Researcher: The binder covers a patch of helix and adjoining loop, with both hydrophobic and charged side chains, on an ANTAR domain-containing protein from Mycobacteriales.

The target is: MTRRDEQFRSALASRDIIGQAKGMIMERFDVDALHALQMLPAQSQNRNTPVAALAAELVETRRTPRKP

The starting antibody Fv is: VH: EVQLVESGGGLVQPGGSLRLSCAASGFTYSSLGAHWVRQAPGKGLEWVAYINDDGDRTDYADSVKGRFTISADTSKNTAYLQMNSLRAEDTAVYYCSRKDDSSLFPGLLHYWGQGTLVTVSS VL: DIQMTQSPSSLSASVGDRVTITCRASQAIFFGLAWYQQKPGKAPKLLIYAASTLQSGVPSRFSGSGSGTDFTLTISSLQPEDFATYYCQSLIKPPTFGQGTKVEIK

Predicted structure:
Amino acid sequence: MTRRDEQFRSALASRDIIGQAKGMIMERFDVDALHALQMLPAQSQNRNTPVAALAAELVETRRTPRKP
Amino acid sequence: EVQLVESGGGLVQPGGSLRLSCAASGFTYSSLGAHWVRQAPGKGLEWVAYINDDGDRTDYADSVKGRFTISADTSKNTAYLQMNSLRAEDTAVYYCSRKDDSSLFPGLLHYWGQGTLVTVSS
Amino acid sequence: DIQMTQSPSSLSASVGDRVTITCRASQAIFFGLAWYQQKPGKAPKLLIYAASTLQSGVPSRFSGSGSGTDFTLTISSLQPEDFATYYCQSLIKPPTFGQGTKVEIK
């Protein structure tokens, strides 16, 4: 497996998780797609966290409602 | 200067109705988005109802569903809460609140009125 | 519905103390949390939104942290004007409040 193949698969996974996060934002915050497109990058910037990493956190946190 | 002024509170018997108003001024353009939040004497804040900026989506706390209706009139820059089948536990100060126009969060309560008292008592 | 649980319900502190208030959501709310301050007879005042973003005009001694379900409001050096009740609120629907934390003078 080449480095280009690994980068391609990583990029596809990142776009998928970002799409899931945007959908969650639309539903949970009651905003349309345009506003959801603005929220995730804005929070990424405010938190100094890459958009894909923030998106992954949002999707995983939905599945894990509470921790000690 | 953004200002929200509630009115319409008062004393009402159980089973009765009241209509609260929230007049808004100082916003740069008309929008319908608003929340109602109540606070029973000596108690905490309880979110009651929401209407979005377009006026086509509403949501209510379970405790008031079927009894309360939120609405808005863009021409008067005013939001309303119609309260029917009132109960003693609805006694509270009722605040209206709105987000700042630049906010991305419909649920963010940036501006608050001073509140209007609703007392439900025999 | 999302239940917001604050801890403690009340606390006593002295001017200059570091105060920490926690808020727990019954399900993930992401960065969708706001903090409000309320003094007796007054409407609430927004302090922090999106879990950690300080509202304009709010003193820098206030800070917020957390994500997912567990959130914290910190006052780094308590001032006399900070004795009040504090509420967390979900910014996702339904936008429910915690039960409040009263900060009293020791």

Numbering runs sequentially along each chain, with HC and LC marking the binder's heavy and light chains. What touches what?

Modeller: Every structure and binding outcome here comes from computation rather than experiment. HC Phe105 and LC Phe31, Leu91 and Ile92 gather around target Phe29. Target Asp30 takes a hydrogen bond from HC Tyr50 and salt bridges from HC Arg57 and LC Lys93, while the light chain hydrogen-bonds to target Arg28. Each variant is compared with the best design so far, the reference.

Researcher: Consider HC Gly107Phe. Does it raise, lower or preserve binding?

Modeller: It raises predicted binding. Glycine at this CDR-H3 position makes no lasting contact, whereas phenylalanine rests against target Phe29 and Asp30, probably filling unused space. HC Tyr50 also packs against target Asp30 and HC Leu104 reaches target His35, though LC Phe30 leaves target Arg62. This becomes the reference.

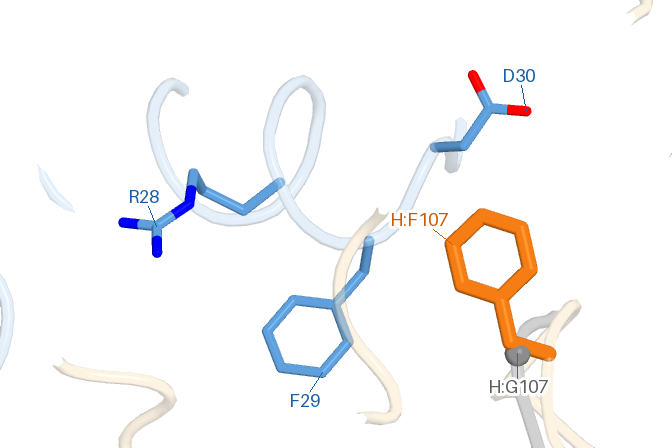
HC Gly107Phe, with the old side chain gray, the new one orange, and target Arg28, Phe29 and Asp30 blue. Only one of the repeated predictions is pictured each time, with dashes for its possible hydrogen bonds; some don't hold up in repeat predictions, and the text doesn't count them.

Researcher: Are HC Leu104Ile, LC Phe30Lys and LC Ala50Glu together likely to hurt the interaction?

Modeller: Yes, predicted binding falls sharply, and the reference stays. HC Leu104 normally lies against target His35, Gln38 and Met39, LC Phe30 meets target Leu58 and Thr61, and LC Ala50 grazes target Gln43. The variant cannot be placed reliably, so its contacts are unknown. A charge beside target Leu58 may be costly, but no single substitution can be blamed.

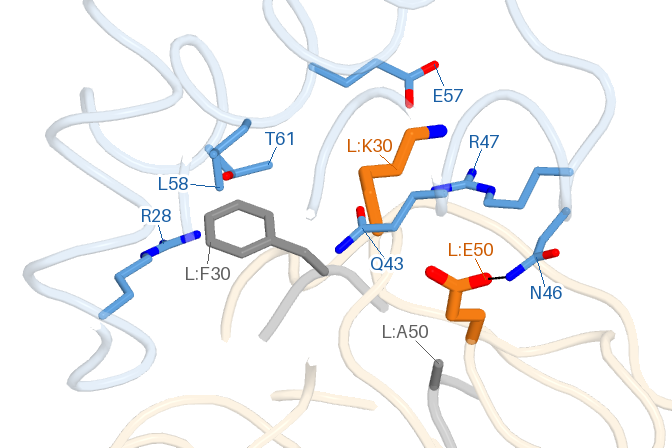
LC Phe30Lys and Ala50Glu, with target residues including Gln43, Arg47, Leu58 and Thr61.

Researcher: Does combining HC Phe107Ala, LC Phe30His and LC Ile92Phe strengthen binding?

Modeller: No, modelled binding gets weaker, so none is kept. LC His30 retains target Leu58 and Thr61, and LC Phe92 retains target Arg28 and Phe29. HC Ala107, however, loses target Phe29 and Asp30, and HC Leu104 slips off target His35. The missing CDR-H3 ring is the likeliest cause, since adding it alone helps.

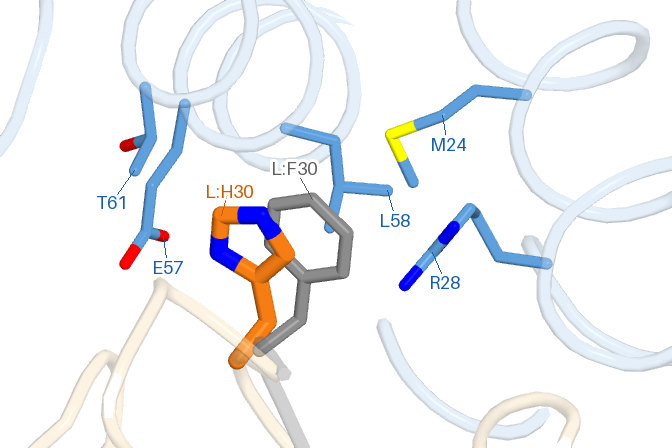
LC Phe30His, with target Met24, Arg28, Glu57, Leu58 and Thr61.

Researcher: Would the LC Leu91Val variant outcompete the reference?

Modeller: No, it is expected to lose, and leucine stays. This CDR-L3 residue only brushes target Phe29, yet with valine no dependable binding arrangement emerges. So light a contact hardly explains that; the shorter, beta-branched side chain may support the loop less well.

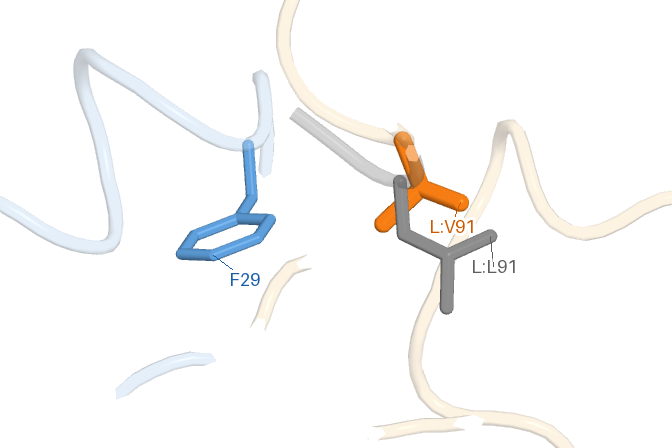
LC Leu91Val, with target Phe29.

Researcher: Is HC Asn52Ser predicted to strengthen or weaken binding?

Modeller: Neither; predicted binding stays about the same. Both small polar side chains just skim target Asp30 from CDR-H2. HC Arg57 adds packing against that aspartate without evident benefit, and the reference is unchanged.

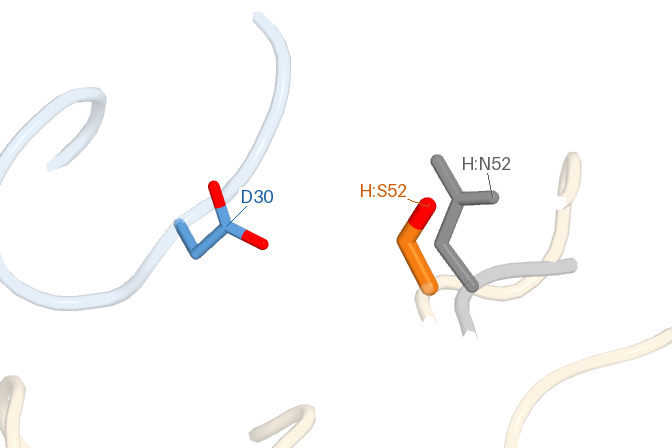
HC Asn52Ser, with target Asp30.

Researcher: Is the LC Ser52Asn variant a stronger or weaker binder than the reference?

Modeller: Stronger, by prediction. Serine in CDR-L2 has no stable partner on the target, while asparagine hydrogen-bonds to target Asn46. Its longer amide side chain seems to span a gap that serine cannot. It is carried forward.

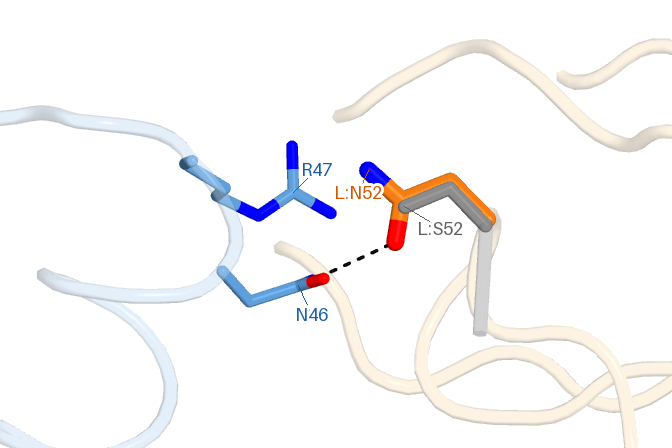
LC Ser52Asn, with target Asn46 and Arg47.

Researcher: Consider HC Tyr29Lys with LC Phe30His and Lys93Arg. Do they raise, lower or preserve binding?

Modeller: They preserve computed binding. HC position 29 is off the interface either way. LC His30 keeps target Leu58 but loses Thr61. LC Arg93 maintains lysine's backbone hydrogen bond to target Arg28 and salt bridge to Asp30, and now packs against both, while HC Pro106 gains target Phe29. Gains and losses may cancel. The reference stands.

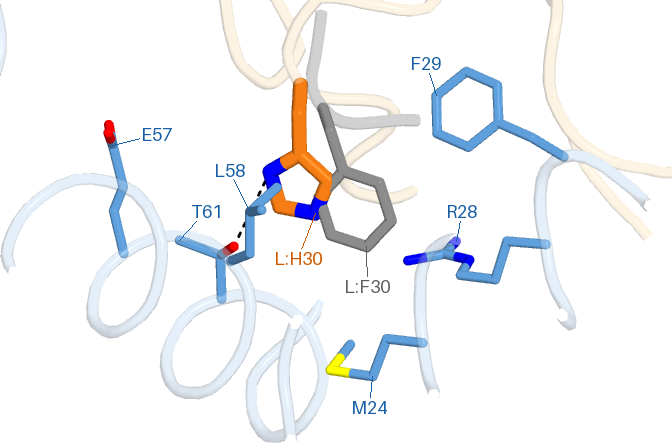
LC Phe30His, with target residues including Met24, Leu58 and Thr61.

Researcher: Is a variant with HC Tyr50His, HC Pro106Tyr and LC Phe31Asp likely to hurt the interaction?

Modeller: Yes, the predicted loss is large, and it is dropped. In the reference, HC Tyr50 hydrogen-bonds to target Asp30, HC Pro106 touches target Val31, and LC Phe31 spans target Phe29, Met39, Gln43 and Leu58. The variant gives no trustworthy complex. Burying aspartate in that largely hydrophobic patch could be responsible, as could disturbing the hydrogen bond or losing proline's rigidity.

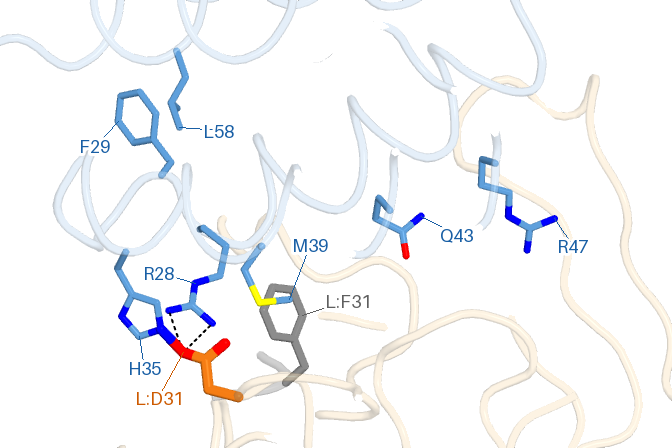
LC Phe31Asp, with target residues including Phe29, Met39, Gln43 and Leu58.

Researcher: Do HC Arg57Lys, Leu104His and Phe105Leu strengthen binding?

Modeller: No, predicted binding gets much weaker, so the reference holds. Beforehand, HC Arg57 pairs with target Asp30, HC Leu104 covers target His35, Gln38 and Met39, and HC Phe105 covers target Phe29 and Met39. The new contacts are too uncertain to describe. Lysine keeps the charge, so poorer hydrophobic packing around target Met39 is a plausible, unproven explanation.

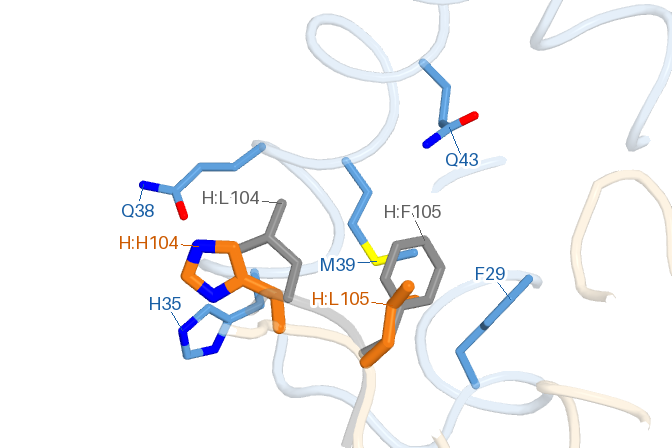
HC Leu104His and Phe105Leu, with target Phe29, His35, Gln38, Met39 and Gln43.

Researcher: Would a variant with LC Gly32Phe, Thr53Asn and Ile92Phe outcompete the reference?

Modeller: Yes, it is predicted to, and all three are kept. LC Gly32 in CDR-L1 scarcely reaches target Phe29, whereas phenylalanine presses against it and target Gln43. LC Phe92 holds target Arg28 and Phe29, as isoleucine does, while LC Asn53 gives up threonine's hydrogen bond to target Asn46.

Elsewhere, HC Pro106 gains target Phe29, LC Phe31 gains target Arg47, and HC Leu104 trades packing for a backbone hydrogen bond at target His35. HC Phe107 loses target Asp30, and LC Ala28 loses its backbone hydrogen bond to target Arg28. Added aromatic packing may outweigh the losses, though the credit cannot be divided.

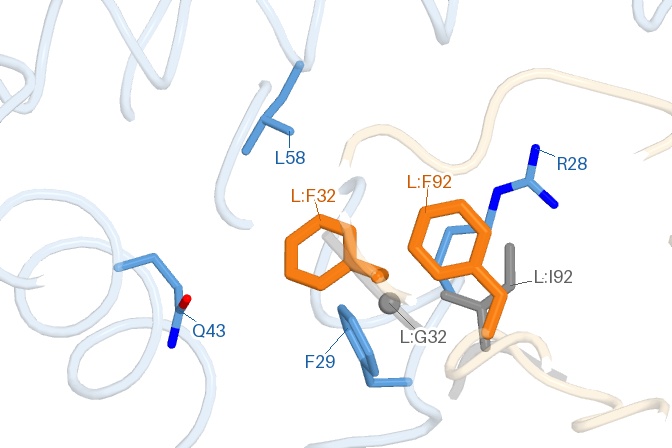
LC Ile92Phe and Gly32Phe, with target Arg28, Phe29, Gln43 and Leu58.

Researcher: Are HC Asp56Ser, HC Arg57Lys and LC Phe30His together predicted to strengthen or weaken binding?

Modeller: They are predicted to strengthen it, making a new reference. HC position 56 engages nothing on the target before or after, and HC Lys57 keeps arginine's packing and salt bridge with target Asp30. LC His30 retains target Leu58 but sheds Met24, Glu57 and Thr61, and HC Tyr50 loses its packing against target Asp30. These contacts don't explain the gain. Removing a negative charge from the loop facing that aspartate might contribute.

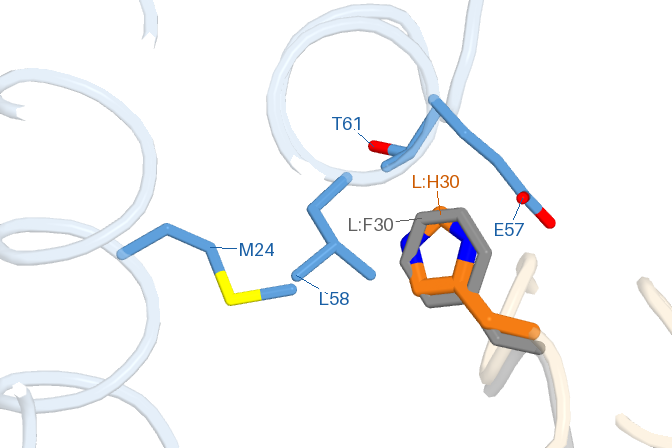
LC Phe30His, with target Met24, Glu57, Leu58 and Thr61.

Researcher: Is the LC Phe92Leu variant a stronger or weaker binder than the reference?

Modeller: Weaker, as modelled, so phenylalanine stays. Leucine in CDR-L3 still meets target Arg28 and Phe29, but HC Tyr50 loses its hydrogen bond to target Asp30. The broad ring may fit those neighbours better and help seat the binder.

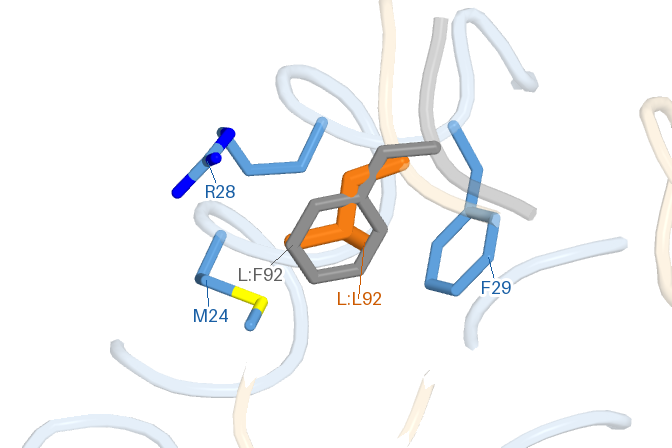
LC Phe92Leu, with target Met24, Arg28 and Phe29.

Researcher: Consider HC Thr28Ile, Asp54Gly and Asp101Pro. Do they raise, lower or preserve binding?

Modeller: They preserve predicted binding and are not adopted. They sit in CDR-H1, CDR-H2 and CDR-H3 respectively, with no persistent target contact before or after. Removing aspartates does not appear to help automatically.

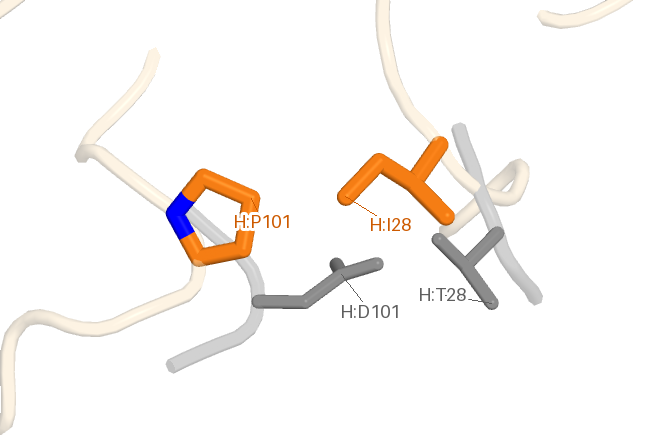
HC Thr28Ile and Asp101Pro, with no target residue near enough to draw.

Researcher: Is HC Leu32Pro likely to hurt the interaction?

Modeller: No, the modelled interaction stays about the same. Neither residue engages the target from this CDR-H1 position, which may be why proline's backbone constraint is tolerated. The reference keeps leucine.

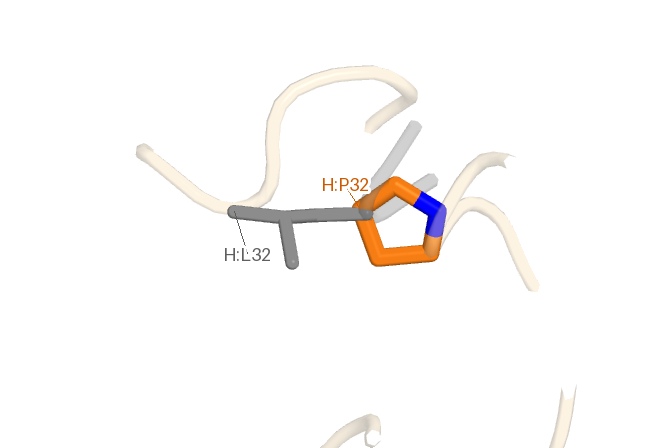
HC Leu32Pro, with no target residue close enough to show.

Researcher: Does HC Thr28Ile alone strengthen binding?

Modeller: No, predicted binding stays about the same, and threonine remains. Neither side chain settles against the target, so the extra hydrophobic surface presumably has nothing to cover.

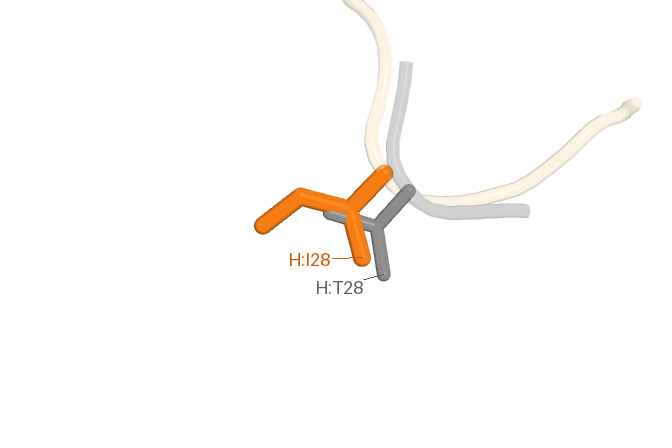
HC Thr28Ile, with the target too distant to draw.

Researcher: Would a variant with HC Tyr29Lys, Leu32Pro and Asp54Gly outcompete the reference?

Modeller: Plausibly not; they are predicted to be evenly matched, so the reference stays. Old and new residues alike lack sustained target contacts at these CDR-H1 and CDR-H2 positions.

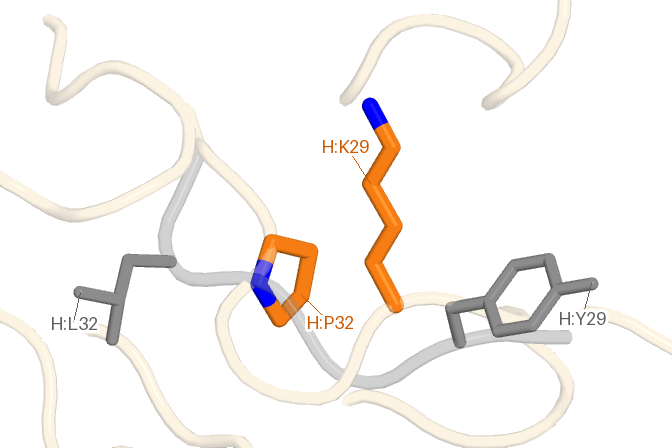
HC Tyr29Lys and Leu32Pro, with no target residue within drawing range.

Researcher: Which design is best overall?

Modeller: The one carrying HC Asp56Ser, Arg57Lys and Gly107Phe, with LC Phe30His, Gly32Phe, Ser52Asn, Thr53Asn and Ile92Phe. Its predicted binding is far better than the starting design's, with moderate confidence in the interface.

Its sequence is: VH: EVQLVESGGGLVQPGGSLRLSCAASGFTYSSLGAHWVRQAPGKGLEWVAYINDDGSKTDYADSVKGRFTISADTSKNTAYLQMNSLRAEDTAVYYCSRKDDSSLFPFLLHYWGQGTLVTVSS VL: DIQMTQSPSSLSASVGDRVTITCRASQAIHFFLAWYQQKPGKAPKLLIYAANNLQSGVPSRFSGSGSGTDFTLTISSLQPEDFATYYCQSLFKPPTFGQGTKVEIK

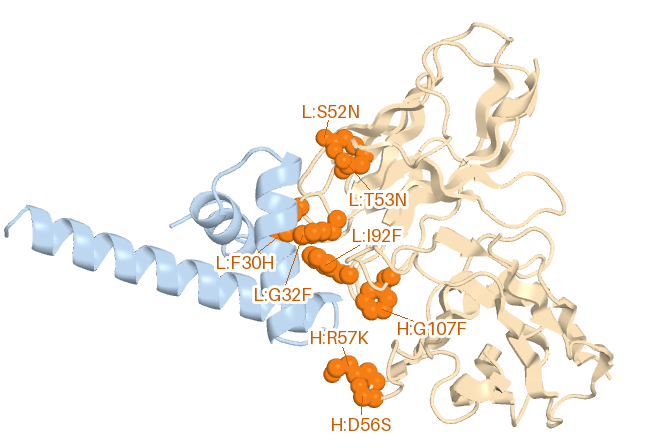
The whole final complex, with the target pale blue, the binder pale orange, and side chains that differ from the start as orange spheres.

Researcher: What does this target want from a binder?

Modeller: The predictions favor aromatic packing around target Phe29, supplied by HC Phe105 and Phe107 and LC Phe32 and Phe92, alongside HC Pro106. Single substitutions support phenylalanine over glycine at HC 107 and over leucine at LC 92. Further out, HC Leu104 covers target Gln38 and Met39, LC Phe31 meets target Gln43, Arg47 and Leu54, and either histidine or phenylalanine at LC 30 reaches target Leu58.

They also favor polar partners beside that core: positive side chains at HC 57 and LC 93 plus HC Tyr50 for target Asp30, and hydrogen bonds from LC Gln27 and the LC Lys93 backbone for target Arg28. Asparagine at LC 52 helps when introduced, although its bond to target Asn46 is not among the final contacts.

They argue against shrinking LC Leu91, LC Phe92 or probably HC Phe107. Charges at LC 30 or 31 and replacements of HC Leu104 or Phe105 look risky too, though that evidence comes only from combined substitutions. Changes away from the interface, at HC 28, 29, 32, 54 and 101, offer little predicted gain.